Substitutions in a nanobody against an anti-sigma factor antagonist

The target is the anti-sigma factor antagonist from Planotetraspora: MELLNVTVEPAHQQVTVRVRGEIDIATADHLQHILDAALQEAQVSRLEVDMSGVRFMDCSGLRALLHAKERLEKDGGTITLVNLTPQVDRVLSILGFDHSLSHNLLDSKA

The starting nanobody, numbered sequentially along its chain, is: EVQLVESGGGVVQPGGSLRLSCVASRIISNLFAVAWYRQTPGNQRDWLATIFRRGGSFYADSVKGRFTVSRDNAKNTVYLQMNSLRPEDTALYYCRDLTRDYWGQGTLVTVSS

Co-folded model of the target and the binder:
Amino acid sequence: MELLNVTVEPAHQQVTVRVRGEIDIATADHLQHILDAALQEAQVSRLEVDMSGVRFMDCSGLRALLHAKERLEKDGGTITLVNLTPQVDRVLSILGFDHSLSHNLLDSKA
Amino acid sequence: EVQLVESGGGVVQPGGSLRLSCVASRIISNLFAVAWYRQTPGNQRDWLATIFRRGGSFYADSVKGRFTVSRDNAKNTVYLQMNSLRPEDTALYYCRDLTRDYWGQGTLVTVSS
């Protein structure tokens, strides 16, 4: 089982989760639970996810991050991904997401 | 200086139970999130369970149902209750402060007939 390594830093109205490892089917549930619990515990409107240690992410990983975004949106909150590696940045670009996980597609006909 | 100290390890028979403790130094007053890991020789550390300050907790599939994490905030202590122990649970067990990324020195658990 691949180790997903995270730290969780609460601050004023933000929590920062730093992720290291691969975010795939084996680890995505763990990440989703950490994000959910961190948001519930800190009761914040902003989530920053530091992706500098993430060399690989697939659709399972993206779904975990989108789950956190959906939760924040109910209260007008935001998610921001920072320090993306080239592979992660490419995955988001191909799927039409920006670093706030907003679906900013030019159109759906691609 | 910040230190985490694990205790409660020892030798038990298969099917037995142990309760591990993780006590933070008095410099760290509020542990926001604490996780338990274990390591066997030659392998990376495996995540087992995480608990947040208000008690929210979750577990790796390999220990779900057998291990329970809990905390006593007044004592700045996190516990890992391990039941139905198996020889495969033999490892060095660590706690980790997920905010400051500090690790304890570990406590050894040996499950042997």

All structures and effects on binding here are computed rather than measured, reflecting how a prediction model judges the interface.

What follows for binding when the nanobody takes F to Q at position 58 and T to S at position 99? Predicted binding is greatly reduced. F58 in CDR2 originally rests against target helix residues H30, H33 and I34, while T99 in CDR3 hydrogen-bonds to the target's V8 backbone. The variant cannot be placed reliably, and neither substitution can be singled out.

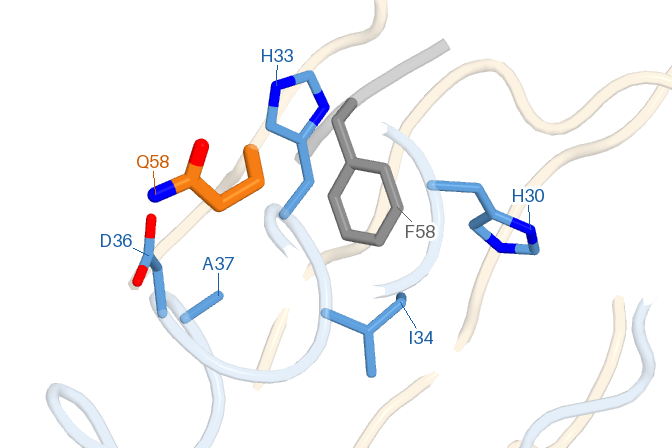
F to Q at position 58 near target H30, H33 and I34, with the old side chain gray, the new one orange and target residues blue. Throughout, dashed lines are the polar contacts of just the one model drawn; the description keeps to bonds found in a majority of the models.

Is binding lost with F to L at position 32 and F to Y at position 52? Yes, it is predicted to decline sharply. F32 in CDR1 covers target V8, P10, E41 and A42, and F52 in CDR2 meets target A37, A38 and E41. Removing one ring or adding a hydroxyl to the other may spoil this packing, but no dependable structure emerges.

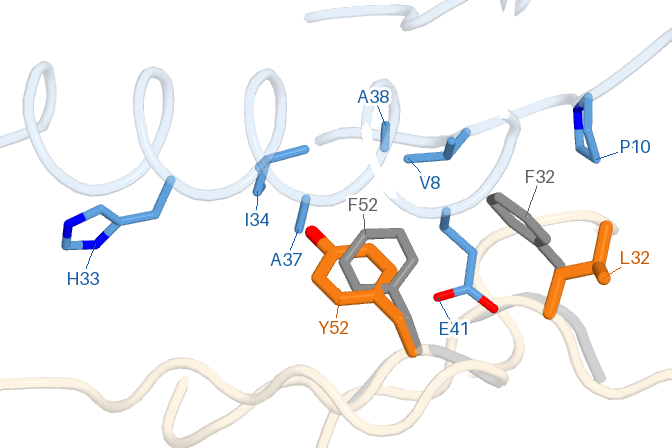
F to L at position 32 and F to Y at position 52, overlaid on the earlier pose near target V8, P10 and A38.

Would you expect F to I at position 58 and T to Y at position 99 to destabilise the complex? Yes, severe destabilisation is predicted. Tyrosine may be too bulky for threonine's place beside target V8 and E9, though the uncertain placement and second substitution leave the cause open.

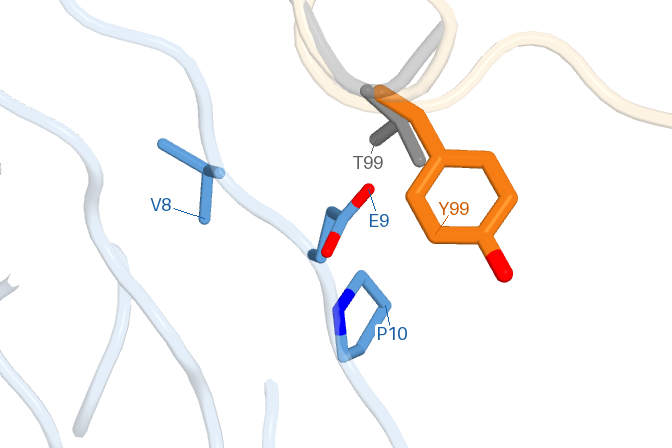
T to Y at position 99, overlaid on the earlier pose beside target V8, E9 and P10.

How is binding affected by R to K at position 53 and L to M at position 98? Hardly at all in the prediction, so the starting design remains the running best. K53 gains a backbone hydrogen bond to target E41. M98 keeps leucine's backbone pairing with target V8, which uses no side-chain atoms.

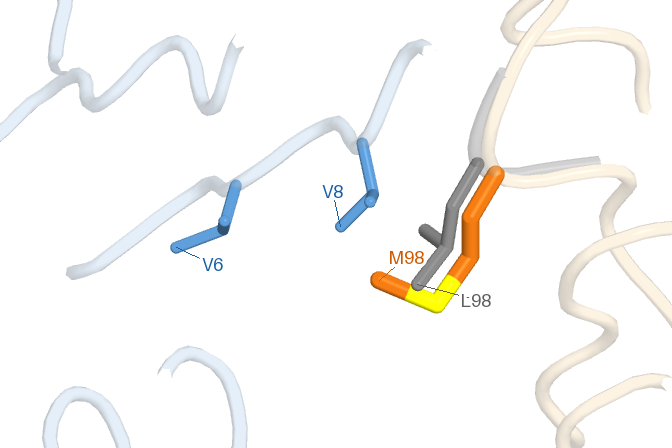
L to M at position 98, beside target V6 and V8.

What is the consequence of F to Y at position 32 and F to G at position 58? Predicted binding is greatly enhanced, making this the running best. Y32 retains target V8 and P10, while G58 only grazes the helix. The binder's W47, F52 and R54 gain contacts with target H33, V8 and A42, respectively. Removing the ring at 58 may let neighbours settle closer, although tyrosine could also contribute.

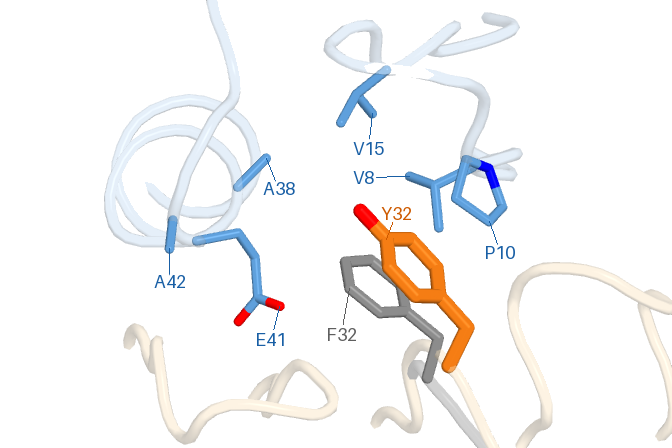
F to Y at position 32, near target V8, P10 and E41.

Is binding lost with G to S at position 58 and T to I at position 99? Yes, modelled binding declines steeply, leaving no trustworthy pose. Isoleucine lacks a hydroxyl to offer the target's V8 backbone, and serine may crowd the helix. Either could be responsible.

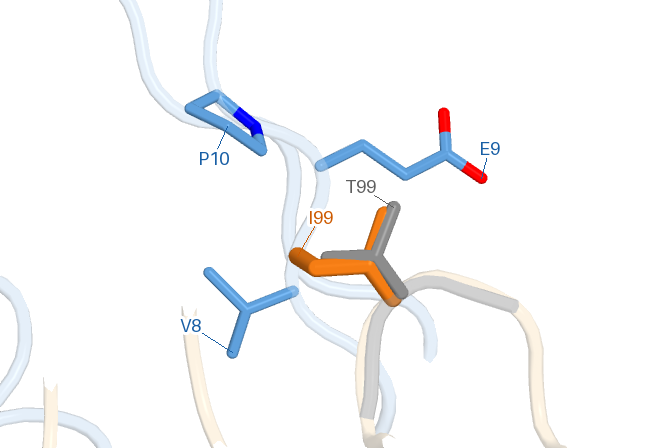
T to I at position 99, beside target V8, E9 and P10.

Would you expect F to L at position 52 to destabilise the complex? Yes, the predicted loss is large. Leucine still meets target A37, A38 and E41 but misses V8, and a new V8 contact from the binder's A33 does not compensate. The aromatic ring appears to span the target's helix and strand as leucine cannot.

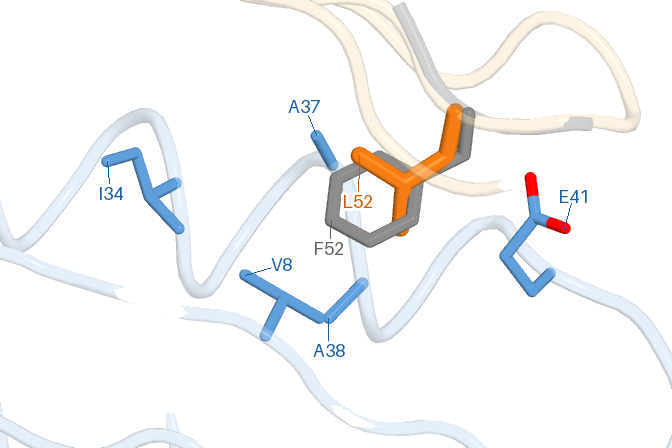
F to L at position 52, among target V8, A37, A38 and E41.

How is binding affected by R to I at position 54? Negatively, according to the prediction. This CDR2 residue keeps its backbone hydrogen bond and packing with target E41 but loses target A42. The shorter, uncharged side chain may be a poorer neighbour for the acidic glutamate.

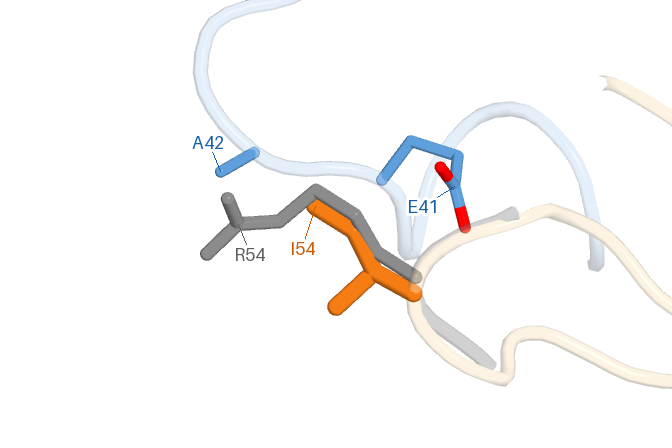
R to I at position 54, beside target E41 and A42.

What do S to T at position 57 and L to E at position 98 mean for binding? Predicted binding is enhanced, and both enter the running best. Position 57 still only brushes target A37 and Q40, and 98 keeps its backbone pairing with target V8, so local contacts explain little. Elsewhere, the binder's T50 meets target I34 and the G55 and G56 backbones bond to target E41, while R54 leaves target A42.

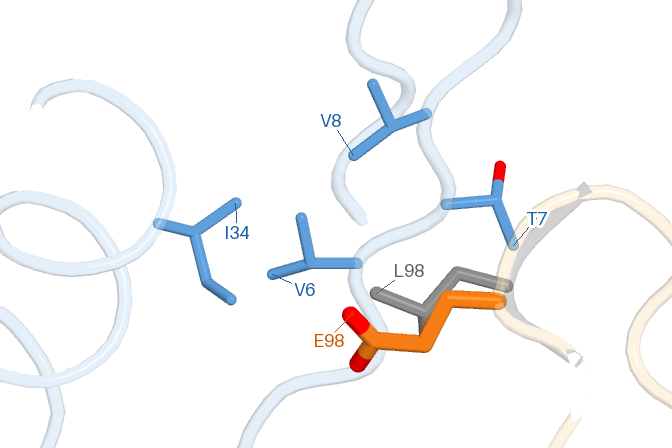
L to E at position 98, near target V6, T7, V8 and I34.

Is binding lost with G to S at position 56? No, a gain is predicted, and serine joins the running best. It keeps glycine's backbone hydrogen bond to target E41, adds bonds to that residue's backbone and side chain, and nestles against target Q40 and E41. The small hydroxyl seems to suit this helix end, outweighing a bond lost from the binder's G55.

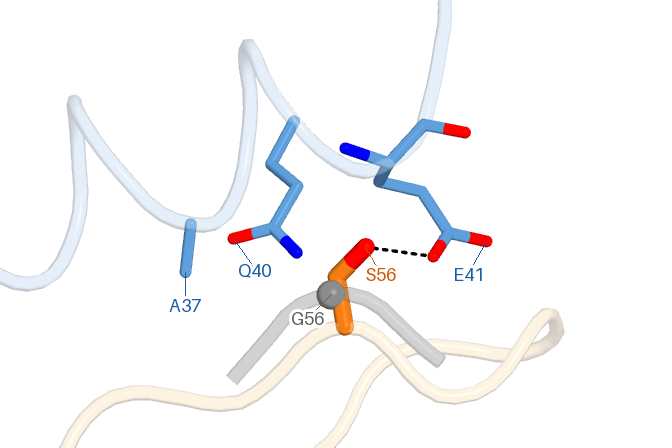
G to S at position 56, beside target A37, Q40 and E41.

Would you expect S to N at position 56 and E to L at position 98 to destabilise the complex? Yes, the modelled complex is much less stable. N56 bonds to the target's Q40 backbone but keeps only part of serine's network with target E41. L98 preserves the backbone pairing, though the binder's T99 loses its packing against target V8. Either substitution may contribute.

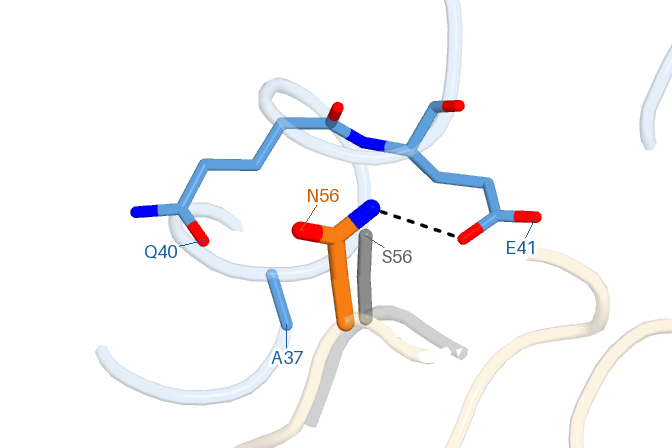
S to N at position 56, beside target A37, Q40 and E41.

How is binding affected by S to T at position 56 and E to L at position 98? Negatively, the model predicts. T56 lies against target A37, Q40 and E41 and still bonds to the glutamate's side chain, but loses the bonds involving backbone. Since the previous variant also has L98, this smaller decline suggests threonine fits better than asparagine.

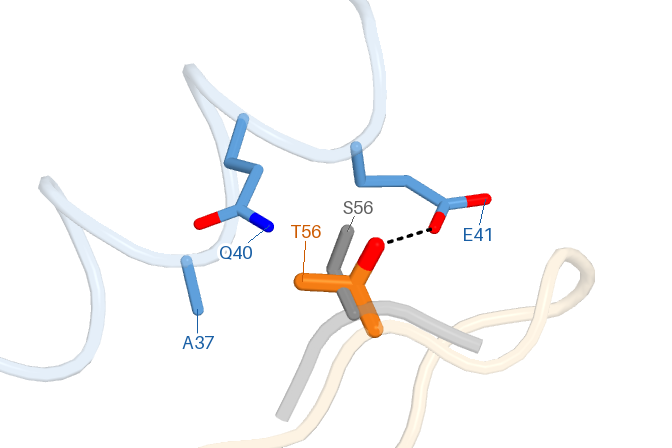
S to T at position 56, beside target A37, Q40 and E41.

What is the consequence of R to K at position 54 and G to R at position 58? Predicted binding is greatly reduced. K54 preserves arginine's contacts. R58 reaches target H33, D36, A37 and Q40, but brings positive charge near the target's R71, and the binder's S56 loses several contacts. Repulsion and crowding plausibly outweigh the added packing.

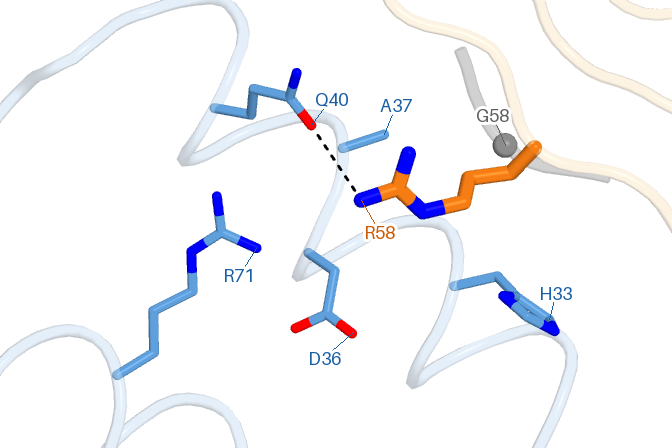
G to R at position 58, near target H33, D36, Q40 and R71.

Is binding lost with Y to N at position 32 and R to L at position 54? Yes, computed binding falls heavily. In the running best, Y32 touches target V8, P10 and E41, whereas the small, polar N32 reaches only P10. L54 keeps its contacts with target E41 but has no charge, so both the missing ring and the missing charge may matter.

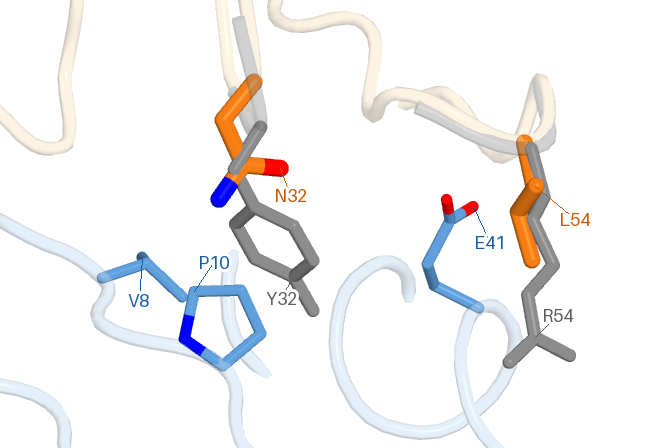
Y to N at position 32 and R to L at position 54, near target V8, P10 and E41.

Would you expect F to L at position 52 and R to K at position 96 to destabilise the complex? Yes, strong destabilisation is predicted. L52 again misses target V8. In CDR3, K96 trades arginine's hydrogen bonds with target N5 and the V6 backbone for a salt bridge to target E2. Leucine alone is already costly, so lysine's share is unclear.

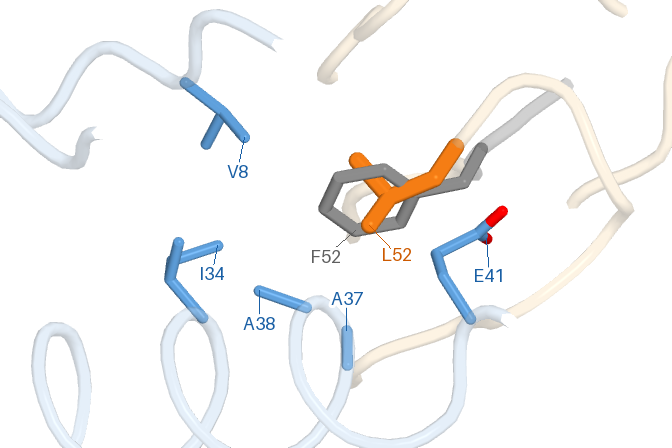
F to L at position 52, among target V8, A37, A38 and E41.

How is binding affected by E to T at position 98 and D to H at position 101? Very negatively, in the prediction. T98 loses the backbone pairing with target V8, and H101 gives up aspartate's contact with target T7. The binder's R96 and T99 also lose their hydrogen bonds to this strand, suggesting that CDR3 slips out of alignment.

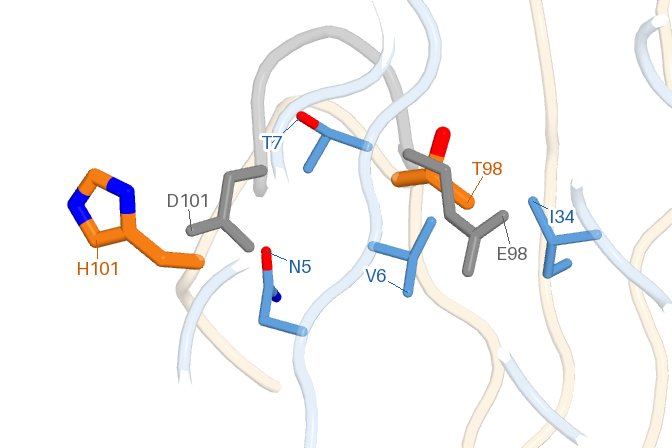
E to T at position 98 and D to H at position 101, near target N5, V6 and T7.

What do R to G at position 96 and D to G at position 101 mean for binding? It is expected to be much reduced. Neither glycine maintains the former contacts with target N5, V6 or T7, and the binder's E98 loses its backbone pairing with target V8. Missing side chains and added flexibility probably loosen the loop.

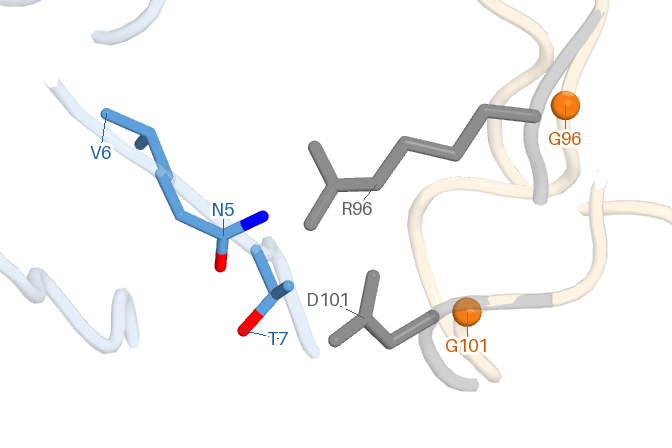
R to G at position 96 and D to G at position 101, near target N5, V6 and T7.

The overall best design carries Y32, S56, T57, G58 and E98, and is predicted to bind far better than the start: EVQLVESGGGVVQPGGSLRLSCVASRIISNLYAVAWYRQTPGNQRDWLATIFRRGSTGYADSVKGRFTVSRDNAKNTVYLQMNSLRPEDTALYYCRDETRDYWGQGTLVTVSS

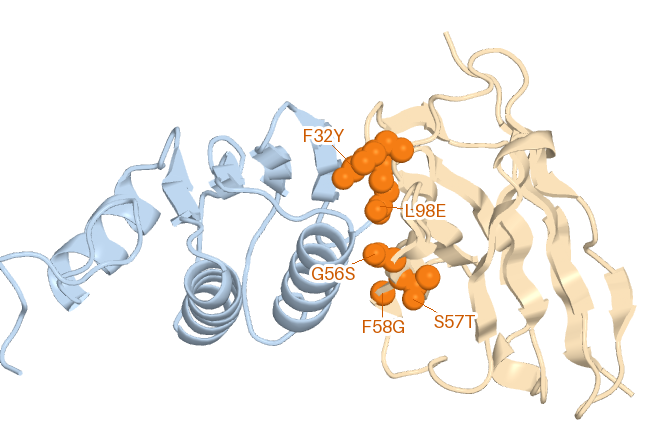
The final complex, with the target pale blue, the binder pale orange and side chains that differ from the start as orange spheres.

What does this target want from a binder? The predictions favor one that holds both its N5 to P10 strand and the helix ending at E41. Aromatic binder residues at 32 and 52 bridge the two, with the clearest evidence for F52. Around target E41, they favor the binder's small, hydrogen-bonding S56, and arginine over isoleucine at 54.

Along the strand, the favored CDR3 has hydrogen-bonding side chains in R96 and T99, backbone pairing from E98, and packing from D101. Glycine is favored at binder position 58, leaving framework W47 against the helix. These preferences come from paired substitutions and are less certain individually.

The predictions argue against removing the rings at 32 and 52, enlarging 56, putting a long positive side chain at 58, or replacing CDR3's contact residues with glycine.